A minibinder for a four helix bundle protein from Hymenobacter sp. BRD67

The target is a four helix bundle protein from Hymenobacter sp. BRD67, and the binder is a minibinder of 66 residues. Every structure and every outcome described here is computed: a structure prediction model judged how well each binder holds the target, and nothing was measured in a lab.

Target sequence: MVNCPGPKENILRNKSFRFAVRVVGVHQHLTTAKREYVLAKQLLRCGTSVGAMIREAEHAESKADFIHKLAIAQKEINEALYWLELLEATDYLTPPQAQSLRADATELLKLLISSLKTAKTVSRH
Starting binder sequence: MTLEEYVEDMYVKQGLDEAAARRLARERVAWIERQLAELEAEDARQRYYREVLERMLEFNREYLAQ

Predicted structure:
Amino acid sequence: MVNCPGPKENILRNKSFRFAVRVVGVHQHLTTAKREYVLAKQLLRCGTSVGAMIREAEHAESKADFIHKLAIAQKEINEALYWLELLEATDYLTPPQAQSLRADATELLKLLISSLKTAKTVSRH
Amino acid sequence: MTLEEYVEDMYVKQGLDEAAARRLARERVAWIERQLAELEAEDARQRYYREVLERMLEFNREYLAQ
Repeated sequence: MVNCPGPKENILRNKSFRFAVRVVGVHQHLTTAKREYVLAKQLLRCGTSVGAMIREAEHAESKADFIHKLAIAQKEINEALYWLELLEATDYLTPPQAQSLRADATELLKLLISSLKTAKTVSRH
Repeated sequence: MTLEEYVEDMYVKQGLDEAAARRLARERVAWIERQLAELEAEDARQRYYREVLERMLEFNREYLAQ
């Protein structure tokens, strides 16, 4: 069975890694400059889980497993969007900082939704 | 990801001048080294996080060497 990533999976892999790098940088900022540890930990967990699950999906045992892993990645990116909104509302991130990160997260979310729709369509037809 | 993309995302887009960016890069190297030393158990997410840290370390060291 094929575990090779397709064109969308290459994009997901690359963009999720780039997002994870930014999340780590924000986590460093929050923990060292703002001394905020609790929300920062939550953002780090979900922000890196997105890429980890996308990577796991590349090695999925079945189409159903692939869909499941990407669905988890979708849940993780939605959680990241929530923590970013909360960090902005509590003034730990400035609006430009939060907006920039939310734009990246939203792009990933759209890619995940598209990939899931494609996988479910092929699976059901 | 390329070094140029990393520097753009992490330093240029943050509005840092060259001196400030290099100071932050040095601080980031030290910080990343501490994070890597503190990782004790690995599941898939922690392995991914370790990979992210290792790539960031490589990028910052390369940037500082220029």

The starting design is the first parent. With M10E and M56V, the binder appears, in the model, to bind the target far less tightly. M10 is on the binder's first helix, where it rests against the target's V21 and R22. M56 is on the third helix and covers V21 and V24. The model finds no reliable placement for the variant, so its new contacts can't be read. One likely factor is that valine is shorter than methionine and covers less of the two target valines. The pair was tried together, so neither swap can be blamed alone. The parent is unchanged.

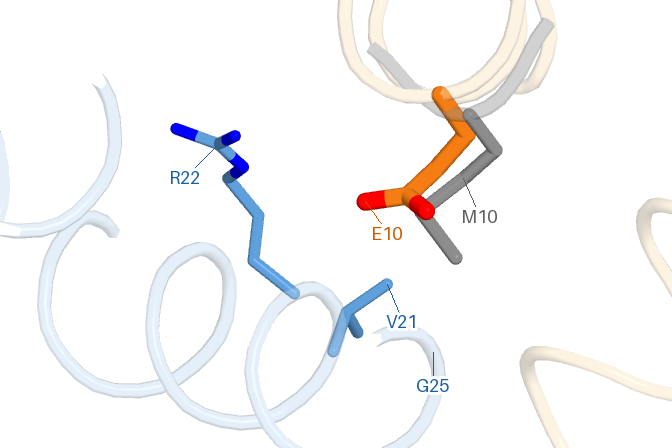
M10E on the binder, with the target's V21, R22 and G25; the old side chain is gray, the new one orange and the target's residues blue. Throughout, dashed lines are the polar contacts of just the one model drawn; the description keeps to bonds found in a majority of the models.

The variant with E27Y and Y48D is predicted to be a much weaker hit than the parent. E27, on the second helix, only grazes the target's Q28. Y48, on the third helix, does much more: its side chain hydrogen-bonds to the backbone of F17, and its ring lies against F17, T48, G51, A52 and R55. The variant's pose is too uncertain to show what replaces these contacts. Aspartate is small and has no ring, so it probably can't cover the same surface. The parent stays as it was.

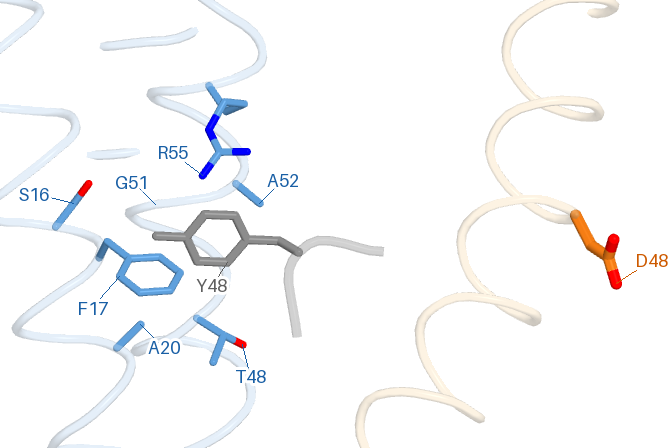
Y48D on the binder, laid onto the earlier design's pose, near the target's F17, T48, G51, A52 and R55.

Once M10Y, R28Q and W31F are made together, binding to the target is expected to decrease greatly relative to the parent. In the parent, M10 meets the target's V21 and R22. On the second helix, R28 hydrogen-bonds to the target's Q28 and lies against it, while W31 covers V24, H27 and Q28. The model can't settle on a pose for the variant. Phenylalanine keeps an aromatic ring but is smaller than tryptophan, which may leave part of this patch uncovered. With three swaps at once, the share of each is unknown, and none is kept.

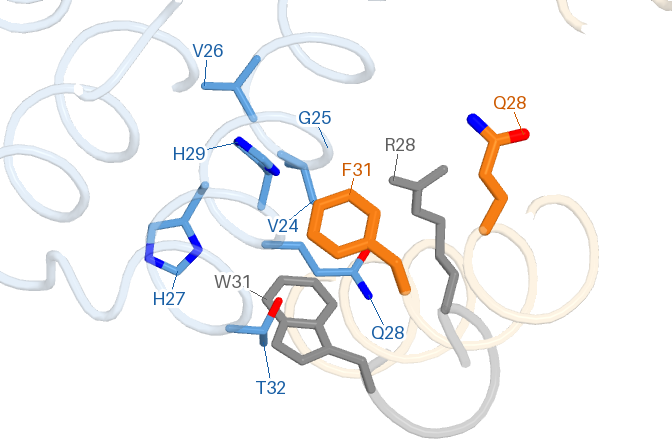
W31F and R28Q on the binder, laid onto the earlier design's pose, near the target's V24, H27 and Q28.

With E27K, E51Q and V52H in place, the target is engaged much worse than by the parent, according to the prediction. E27 hardly meets the target. On the third helix, E51 forms a salt bridge with the target's R55, and V52 sits against F17, A20 and V21. Again the predicted pose can't be trusted in detail. Glutamine has no charge, so E51Q gives up the attraction to R55, which probably hurts. Histidine is also a more polar neighbor for F17, A20 and V21 than valine is. The parent carries on without these swaps.

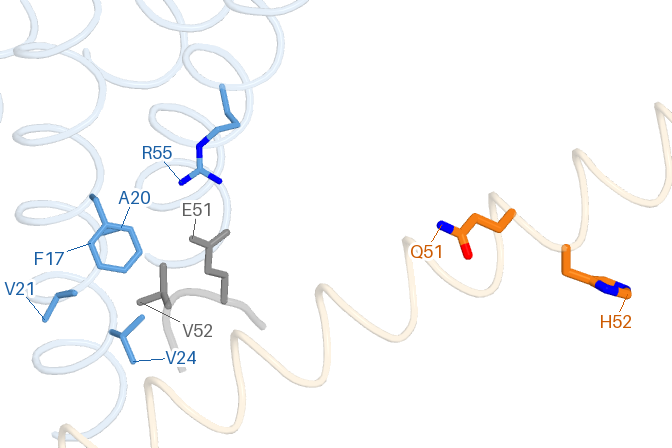
V52H and E51Q on the binder, laid onto the earlier design's pose, near the target's F17, A20, V21 and R55.

With R28Q and M56I, the binder appears, by prediction, to bind the target far less tightly. R28 holds the target's Q28 from the second helix, and M56 covers V21 and V24 from the third. No dependable arrangement comes out for the variant. Glutamine is shorter than arginine and uncharged, so it may not keep the hold on Q28. Isoleucine is as greasy as methionine but branched and less flexible, so it isn't a neutral exchange either. The two effects can't be separated, and the parent remains.

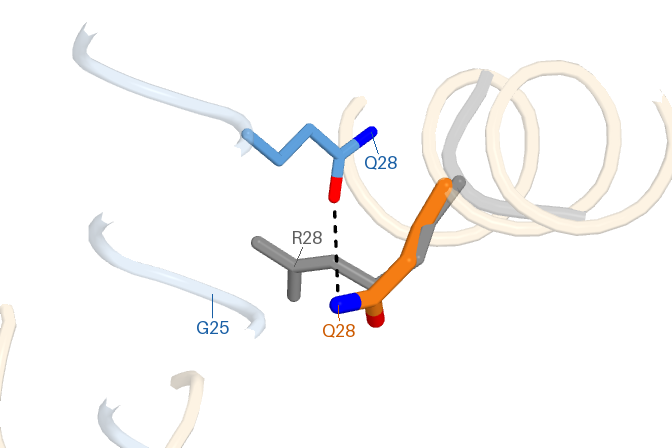
R28Q on the binder, beside the target's G25 and Q28.

The variant with L53Y and M56Y is predicted to be a much weaker hit than the parent. Both residues are on the third helix. L53 only brushes the target's V24, while M56 rests on V21 and V24. The model is unsure where the variant sits. Two tyrosines are bulkier and more rigid than the leucine and methionine they replace, and they may not fit in the space available. Neither swap is carried forward.

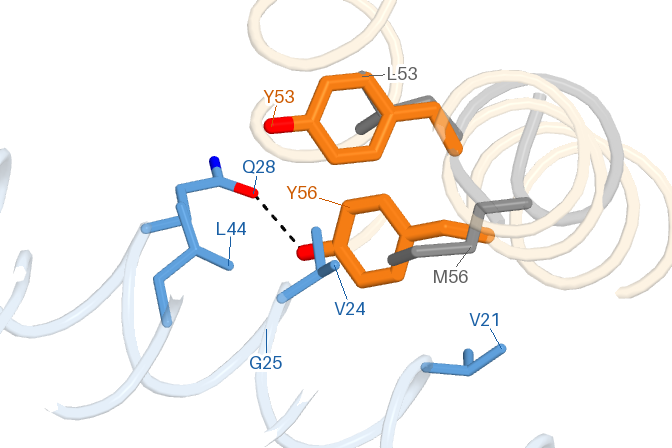
M56Y and L53Y on the binder, near the target's V21, V24 and L44.

Once M10E and A19E are made together, binding to the target is expected to increase greatly relative to the parent. Position 10 still lies against the target's V21 and R22, and E10 now adds a salt bridge with R22. A19, on the second helix, has no steady contact with the target, and neither does E19. The likely gain at the interface is charge: a negative side chain suits a spot beside an arginine better than a neutral one. Still, A19E came along, so M10E can't take all the credit. Both swaps are kept, and this variant is the new parent.

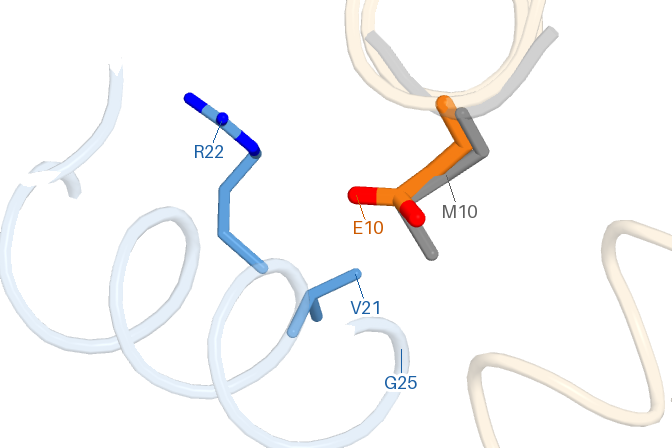
M10E on the binder, near the target's V21, R22 and G25.

With E10Q, R55E and M56V in place, the target is engaged much worse than by the parent, according to the prediction. E10 holds the target's R22 through a salt bridge. The binder's R55, on the third helix, lies against the target's F17, and M56 covers V21 and V24. The variant's own contacts are too uncertain to describe. Glutamine is close to glutamate in size but has no charge, so losing the pull on R22 is a likely part of the cost. The other two swaps may add to it. The parent keeps E10, R55 and M56.

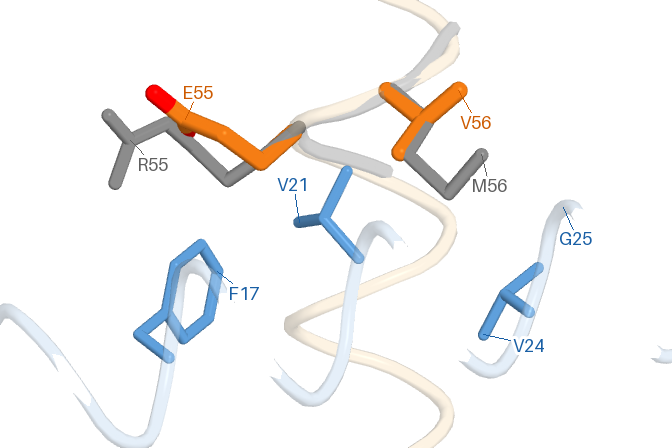
M56V and R55E on the binder, near the target's F17, V21 and V24.

With A44Y, Y48S and Y49M, the binder appears, in the model, to bind the target far less tightly. All three positions are on the third helix. Y44 still lies against the target's E56 and gains a hydrogen bond to it. S48, however, only grazes T48 and A52, where Y48 covered five target residues. M49 keeps L44 but loses V24. Nearby, the binder's R45 loses its hydrogen bond to T48 and its packing on T48 and S49. Serine is probably just too small to fill the space of a tyrosine, and the new bond at position 44 doesn't make up for it. The parent is unchanged.

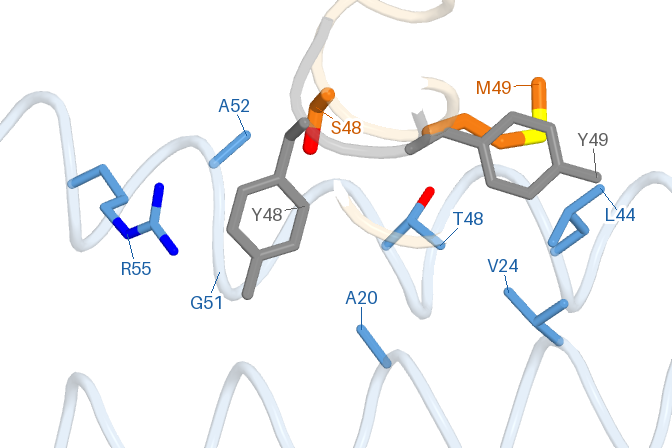
Y48S and Y49M on the binder, near the target's V24, L44, T48, G51, A52 and R55.

The variant with M1S, E27S and Y48R is predicted to be a much weaker hit than the parent. M1, in the loop at the start of the chain, rests on the target's F17, R18 and V21. E27 scarcely reaches Q28, and Y48 covers F17, T48, G51, A52 and R55. The model offers no firm pose. Arginine is large enough to reach this area, but it has no ring and brings a positive charge close to the target's R55, which probably repels it. M1S also replaces a greasy side chain with a small polar one. None of the three is kept.

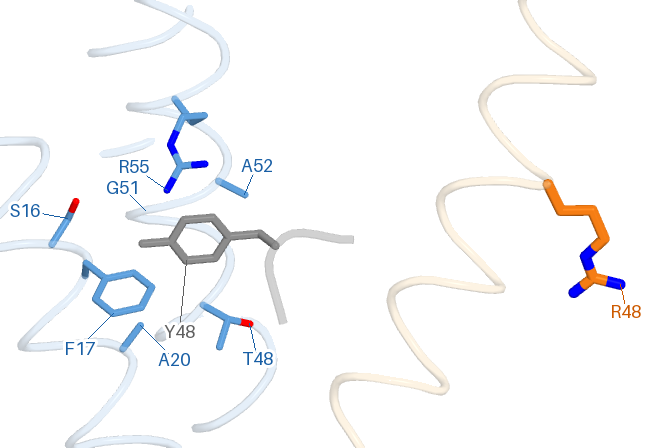
Y48R on the binder, laid onto the earlier design's pose, near the target's F17, T48, G51, A52 and R55.

Once R28N and A44N are made together, binding to the target is expected to decrease greatly relative to the parent. R28 bonds to the target's Q28 and lies against it, and A44 sits against E56. The variant's placement is unclear. Asparagine is much shorter than arginine and has no charge, so it likely can't reach Q28 in the same way. What A44N adds to the loss can't be told from this pair. R28 and A44 stay.

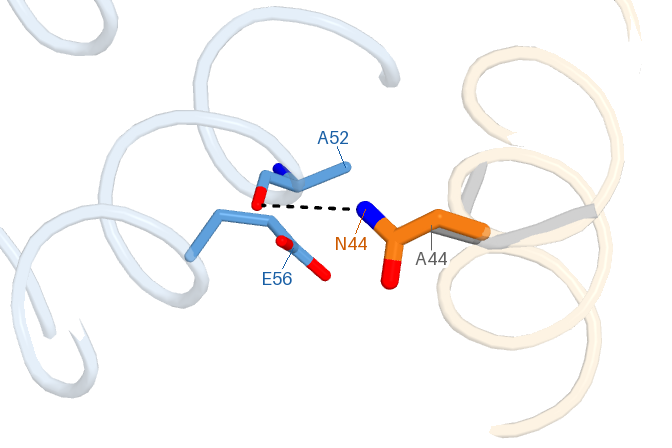
A44N on the binder, near the target's A52 and E56.

With Y48V and E51S in place, the target is engaged much worse than by the parent, according to the prediction. V48 keeps only the target's A52 out of the five residues that Y48 covered. S51 just brushes F17 and R55, and the salt bridge that E51 made with R55 is gone. The binder's R45 also loses its hydrogen bond to T48. Valine is greasy but small and has no ring, which probably explains much of the lost surface. The parent keeps both original residues.

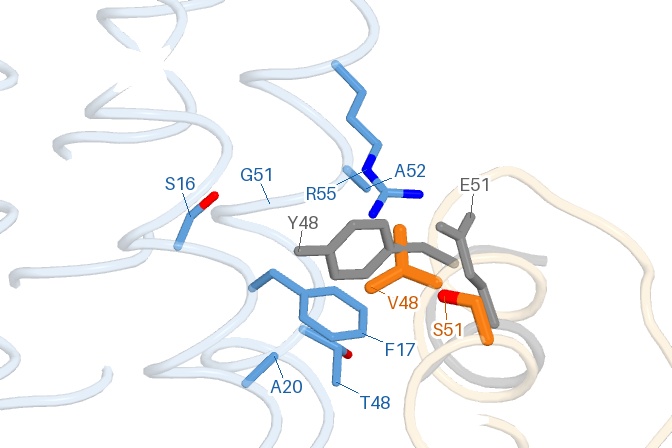
Y48V and E51S on the binder, near the target's F17, T48, G51, A52 and R55.

With D9W, W31H and V52Q, the binder appears, by prediction, to bind the target far less tightly. D9, on the first helix, forms a salt bridge with the target's R18. W31 covers V24, H27 and Q28 from the second helix, and V52 sits among F17, A20, V21 and V24 from the third. No trustworthy pose is found for the variant. Each swap takes away something that fits its surroundings, and the clearest is probably D9W, which removes a negative charge facing an arginine. How the loss divides among the three is unknown. The parent stays.

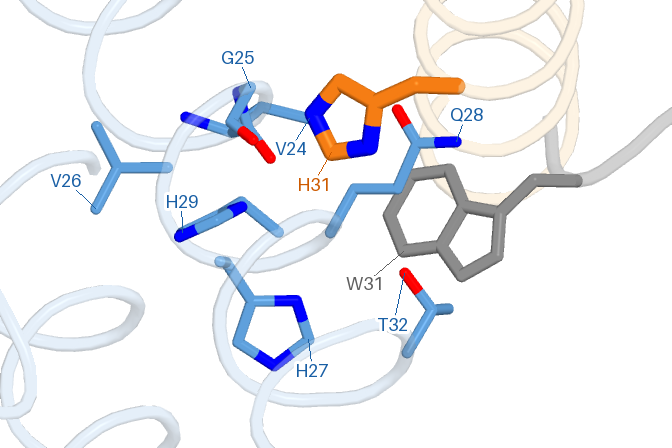
W31H on the binder, laid onto the earlier design's pose, near the target's V24, H27 and Q28.

The variant with Q14M and E27M is predicted to be a much weaker hit than the parent. Yet the contacts hardly move. Q14, on the first helix, only brushes the target's R22, and M14 has no steady contact. Position 27 grazes Q28 both before and after. These small changes don't explain so large a drop, and it is better to say so than to invent a reason. Neither swap is kept.

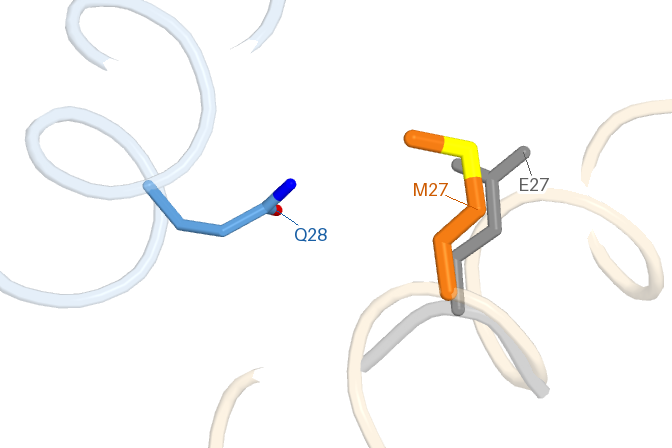
E27M on the binder, beside the target's Q28.

Once A30E and N60L are made together, binding to the target is expected to increase relative to the parent. Position 30 is on the second helix and position 60 near the end of the third, and neither has a steady target contact before or after. The contacts therefore don't explain the gain. An effect on the binder's own fold is possible, but nothing here shows it. Both swaps are carried forward in a new parent.

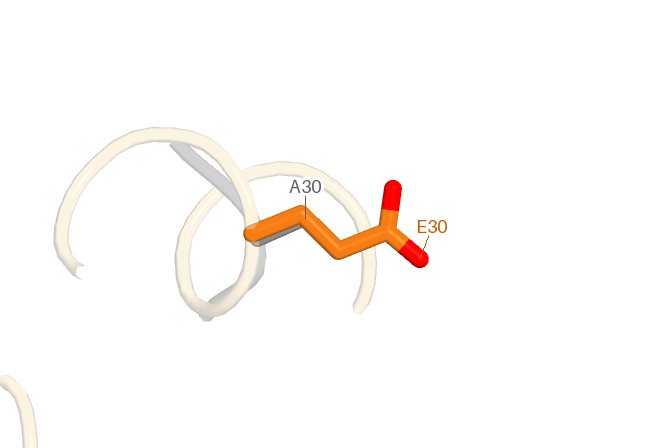
A30E on the binder, with no target residue close enough to be drawn.

With E5Q and W31Q in place, the target is engaged worse than by the parent, according to the prediction; the drop is plain rather than large. Q5, on the first helix, still lies against the target's R18, as E5 does. Q31 only grazes Q28 and T32, where W31 covered V24 and Q28. Glutamine is smaller than tryptophan and has no ring, so this loss of cover is a likely cause. E5Q also removes a negative charge next to R18, and its share can't be separated. The parent keeps E5 and W31.

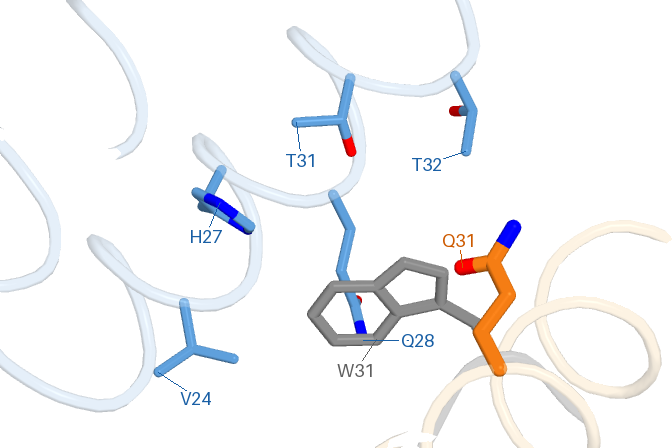
W31Q on the binder, near the target's V24, H27, Q28 and T32.

With Y11F, Q14N and F59L, the binder appears, in the model, to bind the target more tightly. Positions 11 and 14 are on the first helix and position 59 is on the third, and none has a steady target contact before or after. The differences lie elsewhere. D9 now rests on the target's R22, and the side chain of R28 hydrogen-bonds to the backbone of G25. Less helpfully, K13 comes close to R22, which has the same charge. The swaps may act indirectly, by shifting how the binder sits, but the contacts don't prove it. All three are kept, giving a new parent.

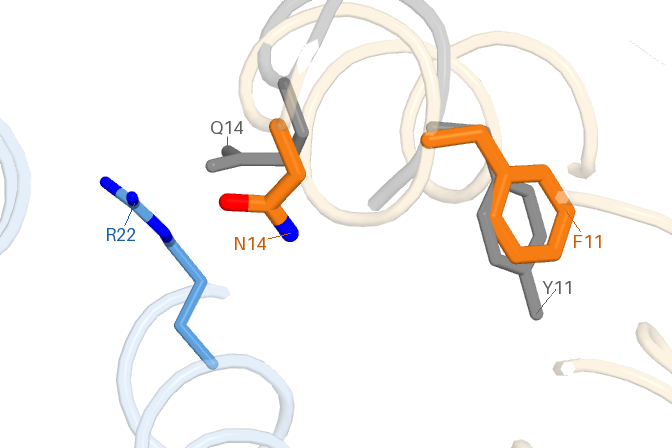
Q14N and Y11F on the binder, near the target's R22.

The variant with E5W and R45A is predicted to be a much weaker hit than the parent. W5 still lies against the target's R18 and adds V21, but the salt bridge that E5 made with R18 is gone. On the third helix, R45 had bonded to T48 and rested on the target's R45, T48 and S49; A45 merely brushes S49 and A52. Alanine is probably too short to do arginine's work here. D9 also loses R22, while K13 no longer crowds R18 and R22, a relief that doesn't rescue the variant. The parent stands.

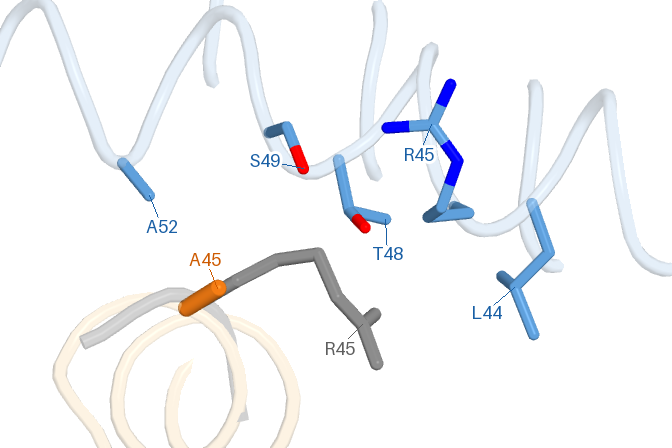
R45A on the binder, near the target's L44, R45, T48, S49 and A52.

The overall best is the variant that brought in Y11F, Q14N and F59L, which also carries M10E, A19E, A30E and N60L. It is predicted to bind far better than the starting design.

Final binder sequence: MTLEEYVEDEFVKNGLDEEAARRLARERVEWIERQLAELEAEDARQRYYREVLERMLELLREYLAQ

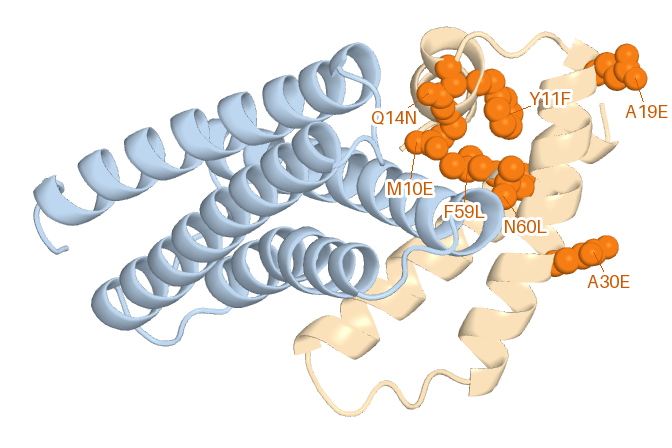
The whole final complex, with the target in pale blue, the binder in pale orange and the side chains that differ from the start as orange spheres.

What does this target want from a binder? The predictions favor a broad aromatic side chain at Y48, against F17, T48, G51, A52 and R55. Aspartate, serine, arginine and valine all came with large predicted losses there. W31 also looks worth keeping over V24, H27 and Q28, since phenylalanine, histidine and glutamine all came with losses. Around V21 and V24, greasy side chains of the right shape seem to matter: valine at position 52, and methionine at position 56, where valine, isoleucine and tyrosine all did poorly.

The target's arginines call for negative charge. The predictions favor E5 and D9 facing R18, E51 facing R55, and E10 facing R22. They also favor the long, positive R28 reaching Q28 and R45 reaching T48. Avoid neutral or short replacements at these positions, and avoid new positive charge near the target's arginines. K13 already sits close to R18 and R22, and no swap there was tried.

Keep the doubts in view. Every swap had company, so no position's effect is fully isolated; even M10E did badly beside M56V and well beside A19E. E27 barely touches the target, yet each variant that changed it was predicted to be much weaker, for reasons the contacts don't show. And some gains came with swaps that never touch the target, so positions away from the interface deserve attention too.